The patch this binder covers is mixed ground: oily side chains on strands and a helix, with acidic residues on the loops beside them. It belongs to the target, a bacterial dihydrofolate reductase, the enzyme that reduces dihydrofolate to tetrahydrofolate. The binder is a nanobody, a single antibody domain that reaches its target mainly through three loops, CDR1, CDR2 and CDR3. Structures and binding effects here are all computed estimates, and only experiments could confirm them.

Target sequence: MILSLIVAMTPSGLIGRDNQIPWHLRRDLRRFRRLTVGKPIIMGRKTFESIGRPLPKRPNIVLTRQAEFTAVAEDGHLHIAHSPAEALALAQAHLDETGEVFVIGGTAVYRAFLPQADRIYLTLVEADMAGDTYFPELIKLDTAVWREHERQSHPPDPQNPYPHHFITYHRHP

Starting binder sequence: QVQLVESGGGLVQAEGSLRLSCLVSGDIFSLSLMGWYRQAPGKQREFVARILGEDSTRYADSVRGRFTISKDNSKKTLYLQMGSLQPEDTAVYYCRLISFTDYWGQGTQVTVSS

Structure prediction before any mutation:
């Protein structure tokens, strides 16, 4: 199992405002889909409610402390976990040939999995805005533990209004 | 706590050059965005240049080809090399660091005489 965080944030660590992503970057949405299709995704309850439905073509795992939380699993793609260990066990049962599972947010879920994560897929969005949801731990990544594996930089365009950078970090062995 | 101290401003004739420096007291992280902004009298503060990492730079169209942003991590210093200066470049120049908190320096005056 390869445990990966996938995160879009500003240089100030902003990841959300009013339970939504405060920017729209079509290139980042395509990248997210390409990386996660066919692979388990782990998210918190508020992130799931913000999306409004399970993301298609991949196992969705909702991590919540609410014992009575139930969601419709009509297509068999939705699973509920009540602990990080349970979420990982569910992810293990649904791995594709790559063995990769993605944590897609929010802040509390990122914090729960960061200590054991193997990879971080970061979209750094050069936006000068304020919000209410931050994940500053990525700004302080320990370079003795994490190495930058890849970086691709993109200028703004009509479908992507902010400069943005795709940065992949791998944990050192 | 991070503090930013600009220096290197002054009076220069048109077509002249200046090098601005910004000394950073405190930690600079690899994802921190550093840049220069300027404010001319009666105008809004405007973007001049920014740097992310060693080679990810961006410039305002009005300064492209004339100004160069750089940094020296060992000296914790951000630079702006300004060439071919024109009277329109007259402004207070501010150093900015975006990290957990948005930090601004106090500014350094650049005056370009014709």
């Amino acid at each position: 199992m390869i445990l990966s965080l996938i995160v879009a944030m500003t240089p100030s660590g902003l990841i959300g405002r009013d339970n939504q992503i405060p920017w729209h970057l079509r290139r980042d949405l395509r990248r997210f889909r390409r990386l996660t299709v066919g692979k388990p995704i782990i998210m918190g309850r508020k992130t799931f409610e913000s999306i409004g439905r399970p993301l298609p073509k991949r196992p969705n795992i909702v991590l919540t402390r609410q014992a009575e939380f139930t969601a419709v699993a009509e297509d068999g793609h939705l699973h509920i976990a009540h602990s990080p260990a349970e979420a990982l066990a569910l992810a293990q049962a649904h791995l594709d040939e790559t063995g990769e599972v993605f944590v897609i947010g929010g802040t509390a879920v990122y914090r729960a999995f960061l200590p054991q994560a193997d990879r971080i897929y970061l979209t750094l969005v050069e936006a000068d805005m304020a919000g209410d949801t931050y994940f500053p731990e990525l700004i302080k990544l320990d370079t003795a533990v994490w190495r930058e594996h890849e970086r691709q930089s993109h200028p703004p365009d009509p479908q992507n209004p902010y400069p943005h950078h795709f940065i992949t970090y791998h944990r050192h062995p | 706590q991070v503090q930013l101290v600009e220096s290197g401003g002054g009076l220069v004739q048109a077509e002249g050059s200046l090098r601005l420096s910004c000394l950073v007291s405190g930690d600079i992280f690899s994802l921190s965005l550093m840049g220069w902004y300027r404010q001319a009298p009666g105008k809004q503060r405007e973007f001049v240049a920014r740097i992310l990492g060693e080679d990810s730079t961006r410039y305002a169209d009005s300064v492209r080809g004339r100004f160069t942003i750089s940094k020296d991590n060992s000296k914790k210093t951000l630079y702006l090399q300004m060439g071919s200066l024109q009277p329109e470049d007259t402004a207070v120049y501010y150093c900015r660091l975006i990290s957990f908190t948005d930090y601004w320096g106090q500014g350094t005056q650049v005056t370009v005489s014709s």

Residues are numbered sequentially along each chain, not by an antibody scheme. In the starting model, the binder's Phe29, Leu31 and Leu33 (CDR1), Leu52 (CDR2) and Phe100 (CDR3) cover oily parts of the target, including Leu122, Leu124 and Ile139. Arg50 (CDR2) pairs with the target's Glu126, and Arg96 (CDR3) with its Asp128. This design is the first reference, and each mutant is compared with the reference of its moment.

## Ser99Asp

What happens when a small polar residue in CDR3 gains a negative charge? Ser99 makes only light contact with the target's Pro11, Ser12 and Ile139. The substitution is predicted to be harmful, by a plain margin, so the reference stays. The mutant's placement is not modelled reliably, so no new contacts can be read. A likely reason is that a charge gains little beside Pro11 and Ile139, which are nonpolar.

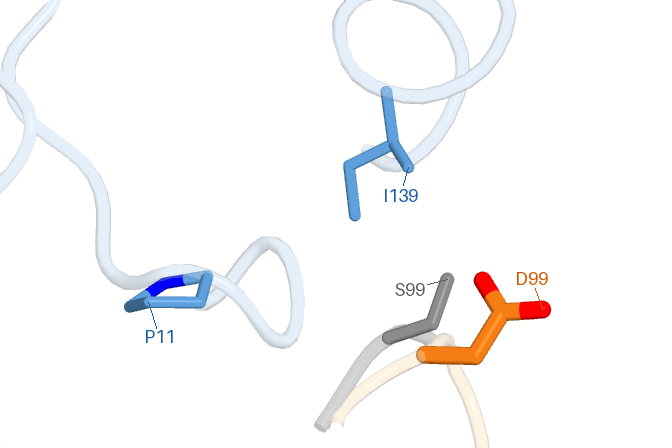
Ser99Asp laid onto the earlier design's pose, near the target's Pro11 and Ile139, with the old side chain gray, the new one orange and the target's residues blue. These views use one predicted model apiece and draw its polar contacts as dashes; the discussion ignores those that don't recur across predictions.

## Gly53Phe

Can a large aromatic ring find a use where there is no side chain at all? Gly53, in CDR2, has no steady contact with the target. Putting Phe there is predicted to be harmless, neither gain nor loss, and the reference is kept. Yet the ring does land on the target's Leu124, Arg151, His165 and Ile167, and the binder's Ser56 gains a hydrogen bond to Glu126. Meanwhile the binder's Leu31 loses its contact with Leu122, which may offset the gains.

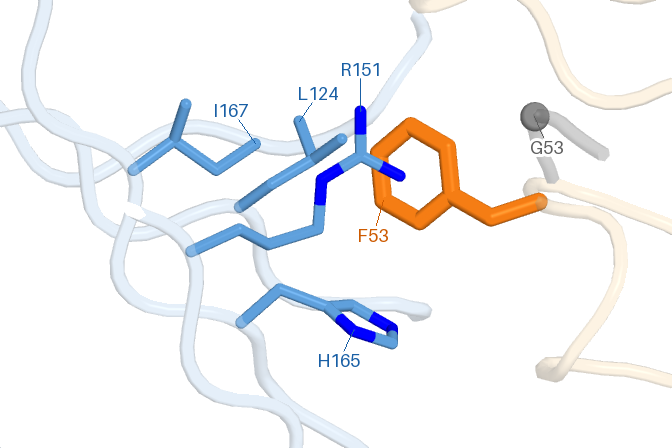
Gly53Phe beside the target's Leu124, Arg151, His165 and Ile167.

## Ser99Gly

If a charge is one way to change position 99, what about removing the side chain? The reference still has Ser99, lightly touching the target's Pro11, Ser12 and Ile139. This substitution, too, is predicted to be harmful, again plainly, and it is not carried forward. The model gives no dependable position for the mutant. Gly and Asp differ greatly, but both lack the serine hydroxyl, so that small polar group may matter here.

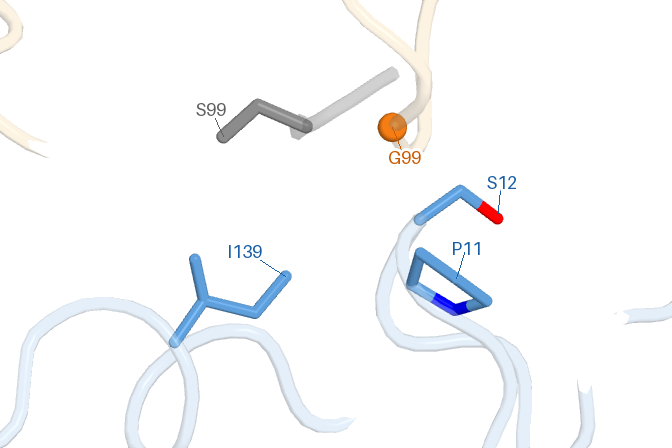
Ser99Gly laid onto the earlier design's pose, near the target's Pro11, Ser12 and Ile139.

## Arg50His

What becomes of the interface if a charged partner of Glu126 is replaced? In CDR2, Arg50 lies against that target residue and forms a salt bridge with it. Exchanging it for His is predicted to be helpful, by a plain margin, and the mutant becomes the new reference. The surprise is that His50 has no steady contact with the target, while the binder's Leu31 now also reaches Leu124. That extra oily contact may contribute, but the contacts don't really explain how losing a salt bridge pays.

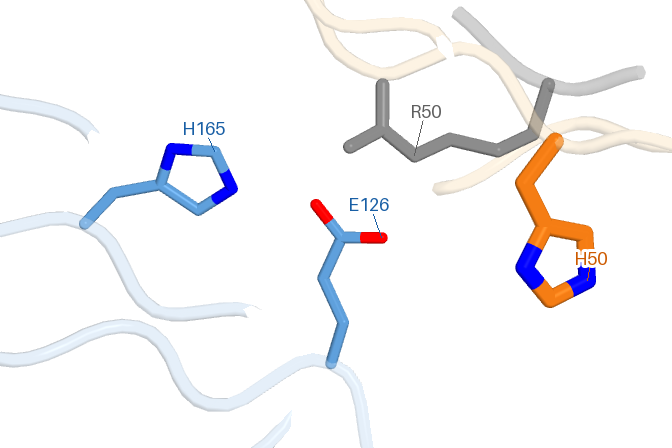
Arg50His near the target's Glu126 and His165.

## Ser56Asp

How does a negative charge fare at the edge of CDR2? Ser56 sits lightly against the target's Glu126 and His165. The substitution is predicted to be harmful, and strongly so; the reference, with His50, stands. No trustworthy arrangement emerges for the mutant. Asp and Glu126 are both negatively charged, so repulsion is the probable cause.

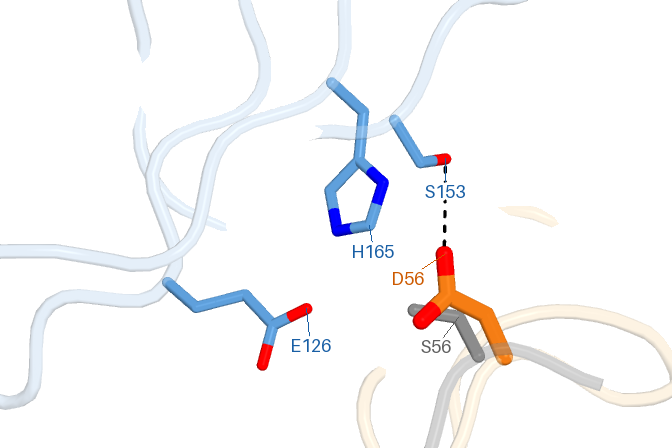
Ser56Asp near the target's Glu126, Ser153 and His165.

## Leu52Arg

Would a long, positively charged side chain serve in the middle of CDR2? Leu52 rests on the target's Leu124 and His165. Arg in its place is predicted to be harmful by a large margin, and the reference does not change. The mutant's pose is too uncertain to yield contacts. Most likely, a charge is poorly suited to a spot where Leu meets the oily Leu124.

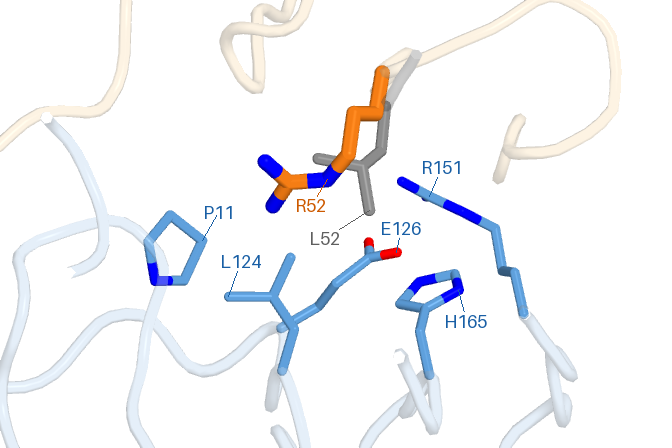
Leu52Arg laid onto the earlier design's pose, near the target's Pro11, Leu124, Glu126, Arg151 and His165.

## Leu31Tyr

Is a ring with a hydroxyl a fair exchange for a compact oily side chain? Leu31, in CDR1, covers the target's Leu122 and Leu124. Far from equal, the mutant is predicted to be harmful to a large degree, and Leu31 is retained. Here as well, the modelled placement can't be trusted. Tyr is bulkier and more polar than Leu, and either property could spoil the fit against two leucines.

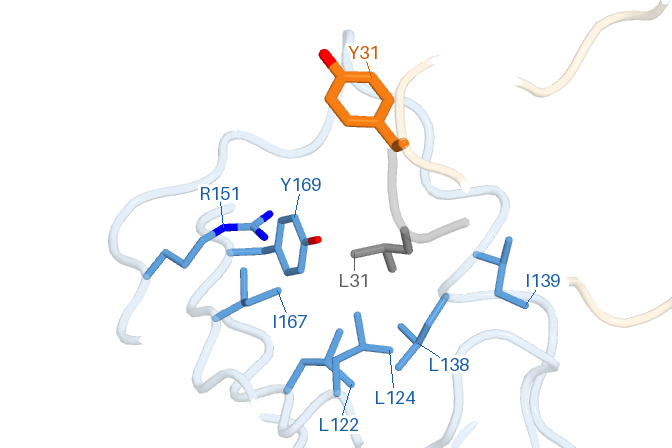
Leu31Tyr laid onto the earlier design's pose, near the target's Leu122, Leu124, Leu138, Ile139, Arg151, Ile167 and Tyr169.

## Ser99Asp with His50

Does a substitution tried earlier behave differently now that the reference carries His50? Ser99 still has its light contacts with the target's Pro11, Ser12 and Ile139. Asp is once more predicted to be harmful, this time strongly, and the reference remains as it was. The mutant again lacks a reliable pose. The change at position 50 has not made a charge welcome beside the nonpolar Pro11 and Ile139.

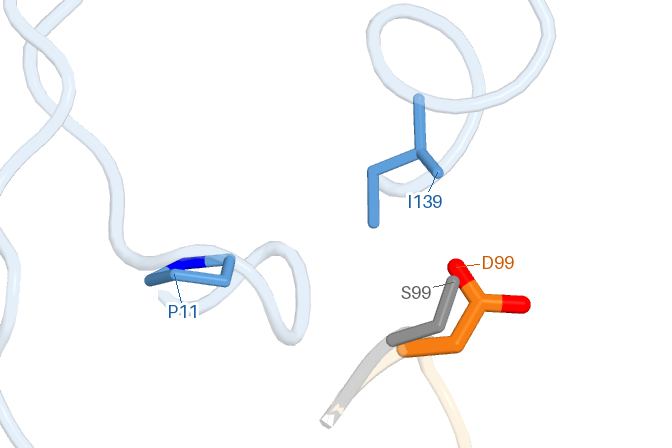
Ser99Asp, with His50 in the design, laid onto the earlier design's pose near the target's Pro11 and Ile139.

## Phe100Ser

What does the tip of CDR3 need: bulk, or a small polar group? Phe100 lies over the target's Ile139 and Lys140, on a helix. Replacing it with Ser is predicted to be harmful by a wide margin, so Phe100 remains. No binding arrangement is modelled with confidence. Ser is small and polar, and probably leaves the oily Ile139 poorly covered.

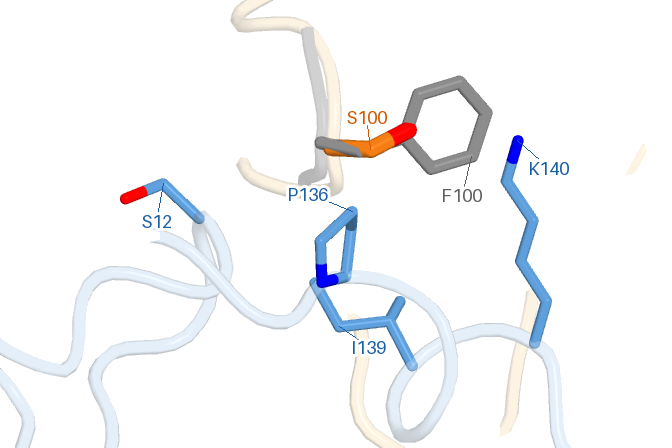
Phe100Ser near the target's Ser12, Pro136, Ile139 and Lys140.

## Ser99Ala

How much can hang on a single hydroxyl? Ala is Ser without it, and in the reference Ser99 touches the target's Pro11, Ser12 and Ile139 only lightly. The answer is predicted to be harmful, with a large drop, and Ser99 stays. With no dependable pose, the lost interaction can't be pinpointed. Still, so small a substitution strengthens the inference that the hydroxyl itself matters.

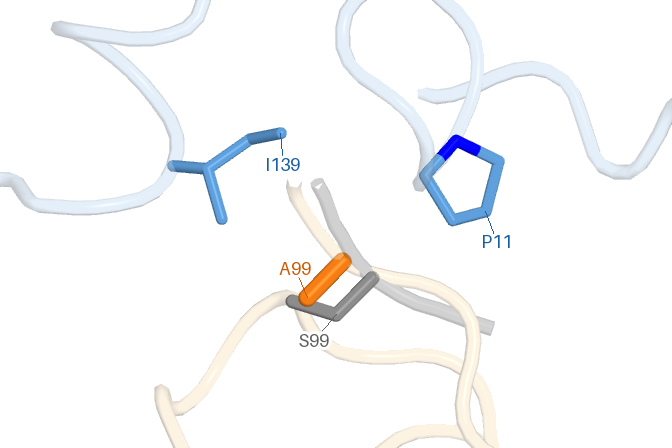
Ser99Ala near the target's Pro11 and Ile139.

## Gly53Phe with His50

And if the aromatic ring returns to CDR2, now with His50 nearby in the sequence? Gly53 still has no steady contact with the target. This time the substitution is predicted to be helpful, plainly so, and the mutant becomes the reference. Phe53 covers the target's Arg151, His165 and Ile167. Those contacts largely repeat the earlier attempt, so they don't explain the better result; the same substitution can simply count differently in a changed background.

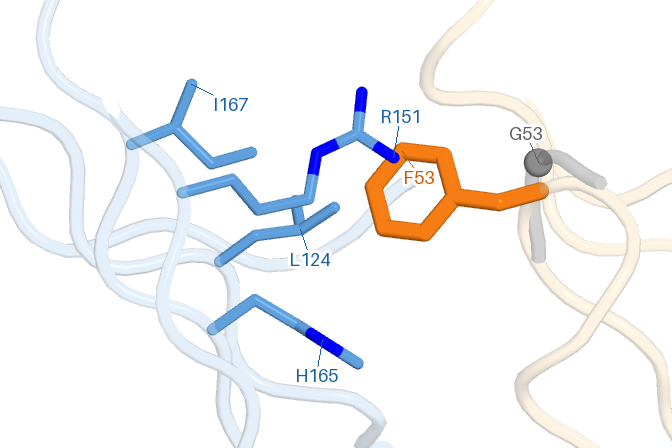
Gly53Phe, with His50 in the design, beside the target's Leu124, Arg151, His165 and Ile167.

## Phe100Leu

Must the oily residue at the tip of CDR3 be aromatic? In the current reference, Phe100 rests on the target's Ile139. Leu is predicted to be helpful there, a plain improvement, and it is carried forward. Leu100 reaches Pro136, Ile139 and Lys140, and the binder's Leu31 also gains contact with Ile139. A smaller, flexible oily side chain probably suits this helix better than a rigid ring.

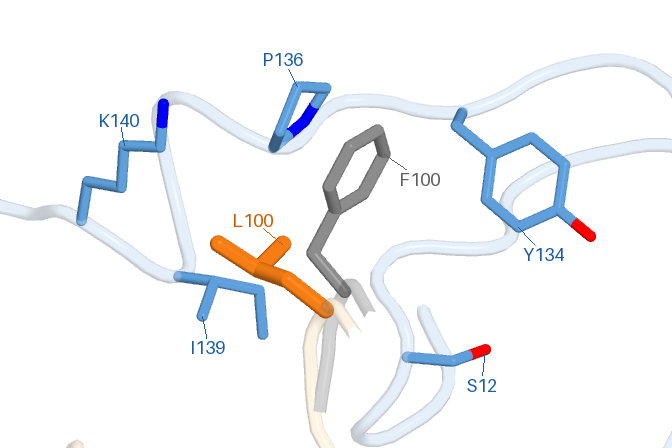
Phe100Leu near the target's Ser12, Tyr134, Pro136, Ile139 and Lys140.

## Phe53Leu

Does the same exchange, Phe for Leu, work in CDR2? Phe53 covers the target's Arg151, His165 and Ile167. Here it is predicted to be harmful, and by a large margin; the reference keeps Phe53. Oddly, Leu53 holds all three contacts and adds Leu124, while the binder's Glu54 gains a salt bridge with Arg151. Leu52, however, trades His165 for Pro11. The contact list doesn't account for so large a loss, though the missing aromatic ring may be part of it.

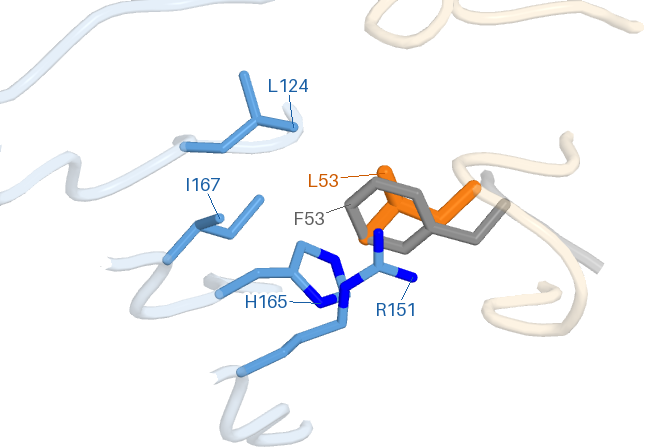
Phe53Leu beside the target's Leu124, Arg151, His165 and Ile167.

## Phe53Tyr

Then what if the ring stays and only a hydroxyl is added? The residue at stake is again Phe53, against the target's Arg151, His165 and Ile167. Tyr is predicted to be harmful, also strongly, and is not kept. Tyr53 retains only Arg151, and the hydrogen bond from the binder's Ser56 to Glu126 disappears, though Leu33 now touches Glu126. The added polar group probably sits badly near the oily Ile167.

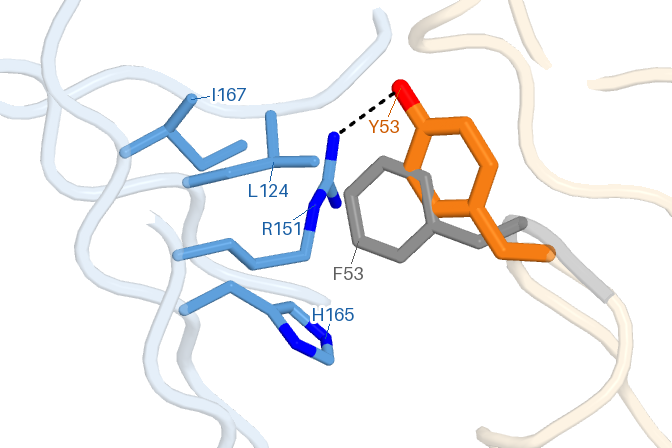
Phe53Tyr beside the target's Leu124, Arg151, His165 and Ile167.

## Phe29Val

Can a smaller oily residue do the work of a ring in CDR1? Phe29 lies on the target's Ile139 and Lys140. The substitution is predicted to be harmful, with a large loss, leaving Phe29 in place. The mutant's position is not reliably modelled. Val is still oily, so lost size, and with it lost coverage, is the simplest explanation.

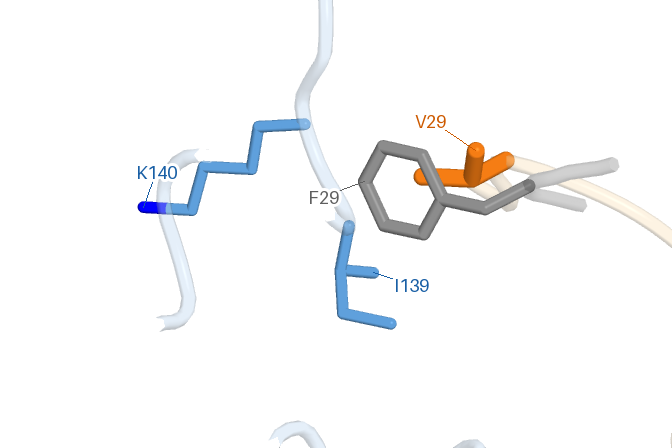
Phe29Val laid onto the earlier design's pose, near the target's Ile139 and Lys140.

## Arg96Ile

What is a charge worth at the start of CDR3? Arg96 forms a salt bridge with the target's Asp128. Ile is predicted to be harmful there, again by a large margin, and the reference is unchanged. No confident placement is available. Ile can't pair with an acid, so Asp128 probably loses its charged partner.

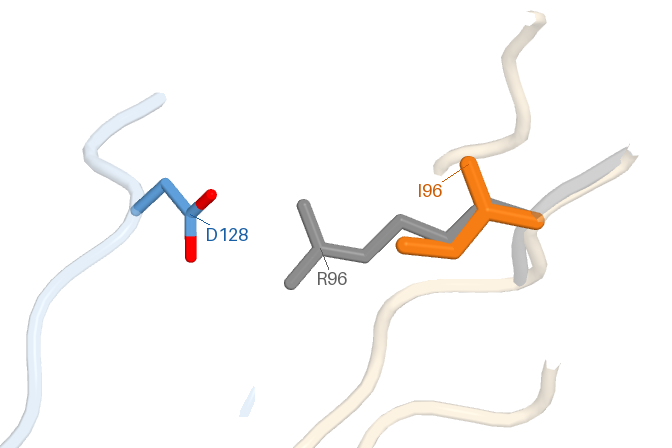
Arg96Ile laid onto the earlier design's pose, near the target's Asp128.

## Ser99Val

Might a branched, oily side chain suit position 99, with Pro11 and Ile139 so close? Ser99 touches both target residues lightly, along with Ser12. Val is predicted to be harmful, to a large degree, and Ser99 is retained. Val99 keeps slight contact with Pro11 and Ile139 but loses Ser12. Like the other replacements tried here, it lacks the serine hydroxyl, which fits the earlier inference.

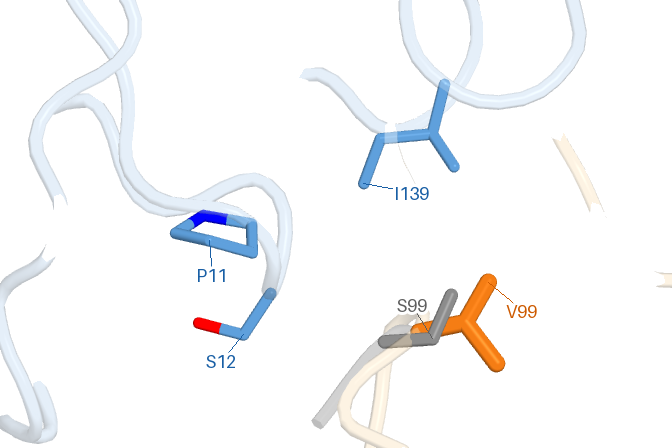
Ser99Val near the target's Pro11, Ser12 and Ile139.

## The design that remains

The best design carries three substitutions: Arg50His, Gly53Phe and Phe100Leu. Together they are predicted to be strongly helpful compared with the start, though confidence in the modelled interface is only moderate.

Final binder sequence: QVQLVESGGGLVQAEGSLRLSCLVSGDIFSLSLMGWYRQAPGKQREFVAHILFEDSTRYADSVRGRFTISKDNSKKTLYLQMGSLQPEDTAVYYCRLISLTDYWGQGTQVTVSS

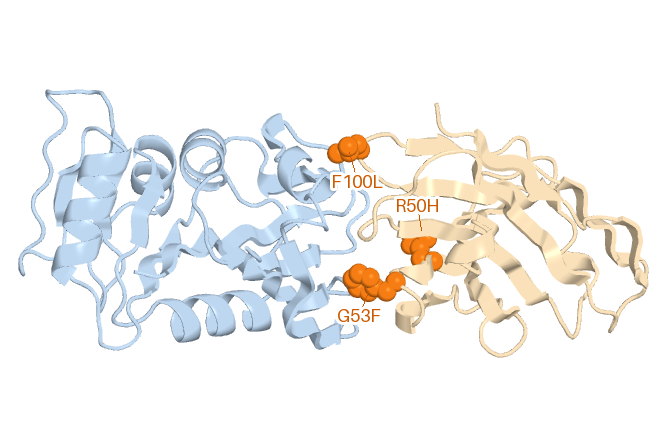
The whole final complex, with the target pale blue, the binder pale orange and the side chains that differ from the start shown as orange spheres.

## What this target wants from a binder

The predictions favor oily side chains over the strands and helix, each of a particular shape. Leu is preferred to Tyr at 31 and to Arg at 52, near Leu124. Phe is preferred to Val at 29, over Ile139 and Lys140. At 100, on the same helix, Leu does better than Phe, and Ser does badly. Position 53 favors Phe over Leu and Tyr beside Arg151, His165 and Ile167, but its gain over Gly appears only once His50 is present.

Charge needs more care. Arg96 is worth keeping opposite Asp128, yet the salt bridge from Arg50 to Glu126 proves dispensable, so not every ion pair earns its place. A negative charge at 56, facing Glu126, is best avoided. Position 99 favors Ser over Asp, Gly, Ala and Val, a reminder that a residue with few contacts can still matter.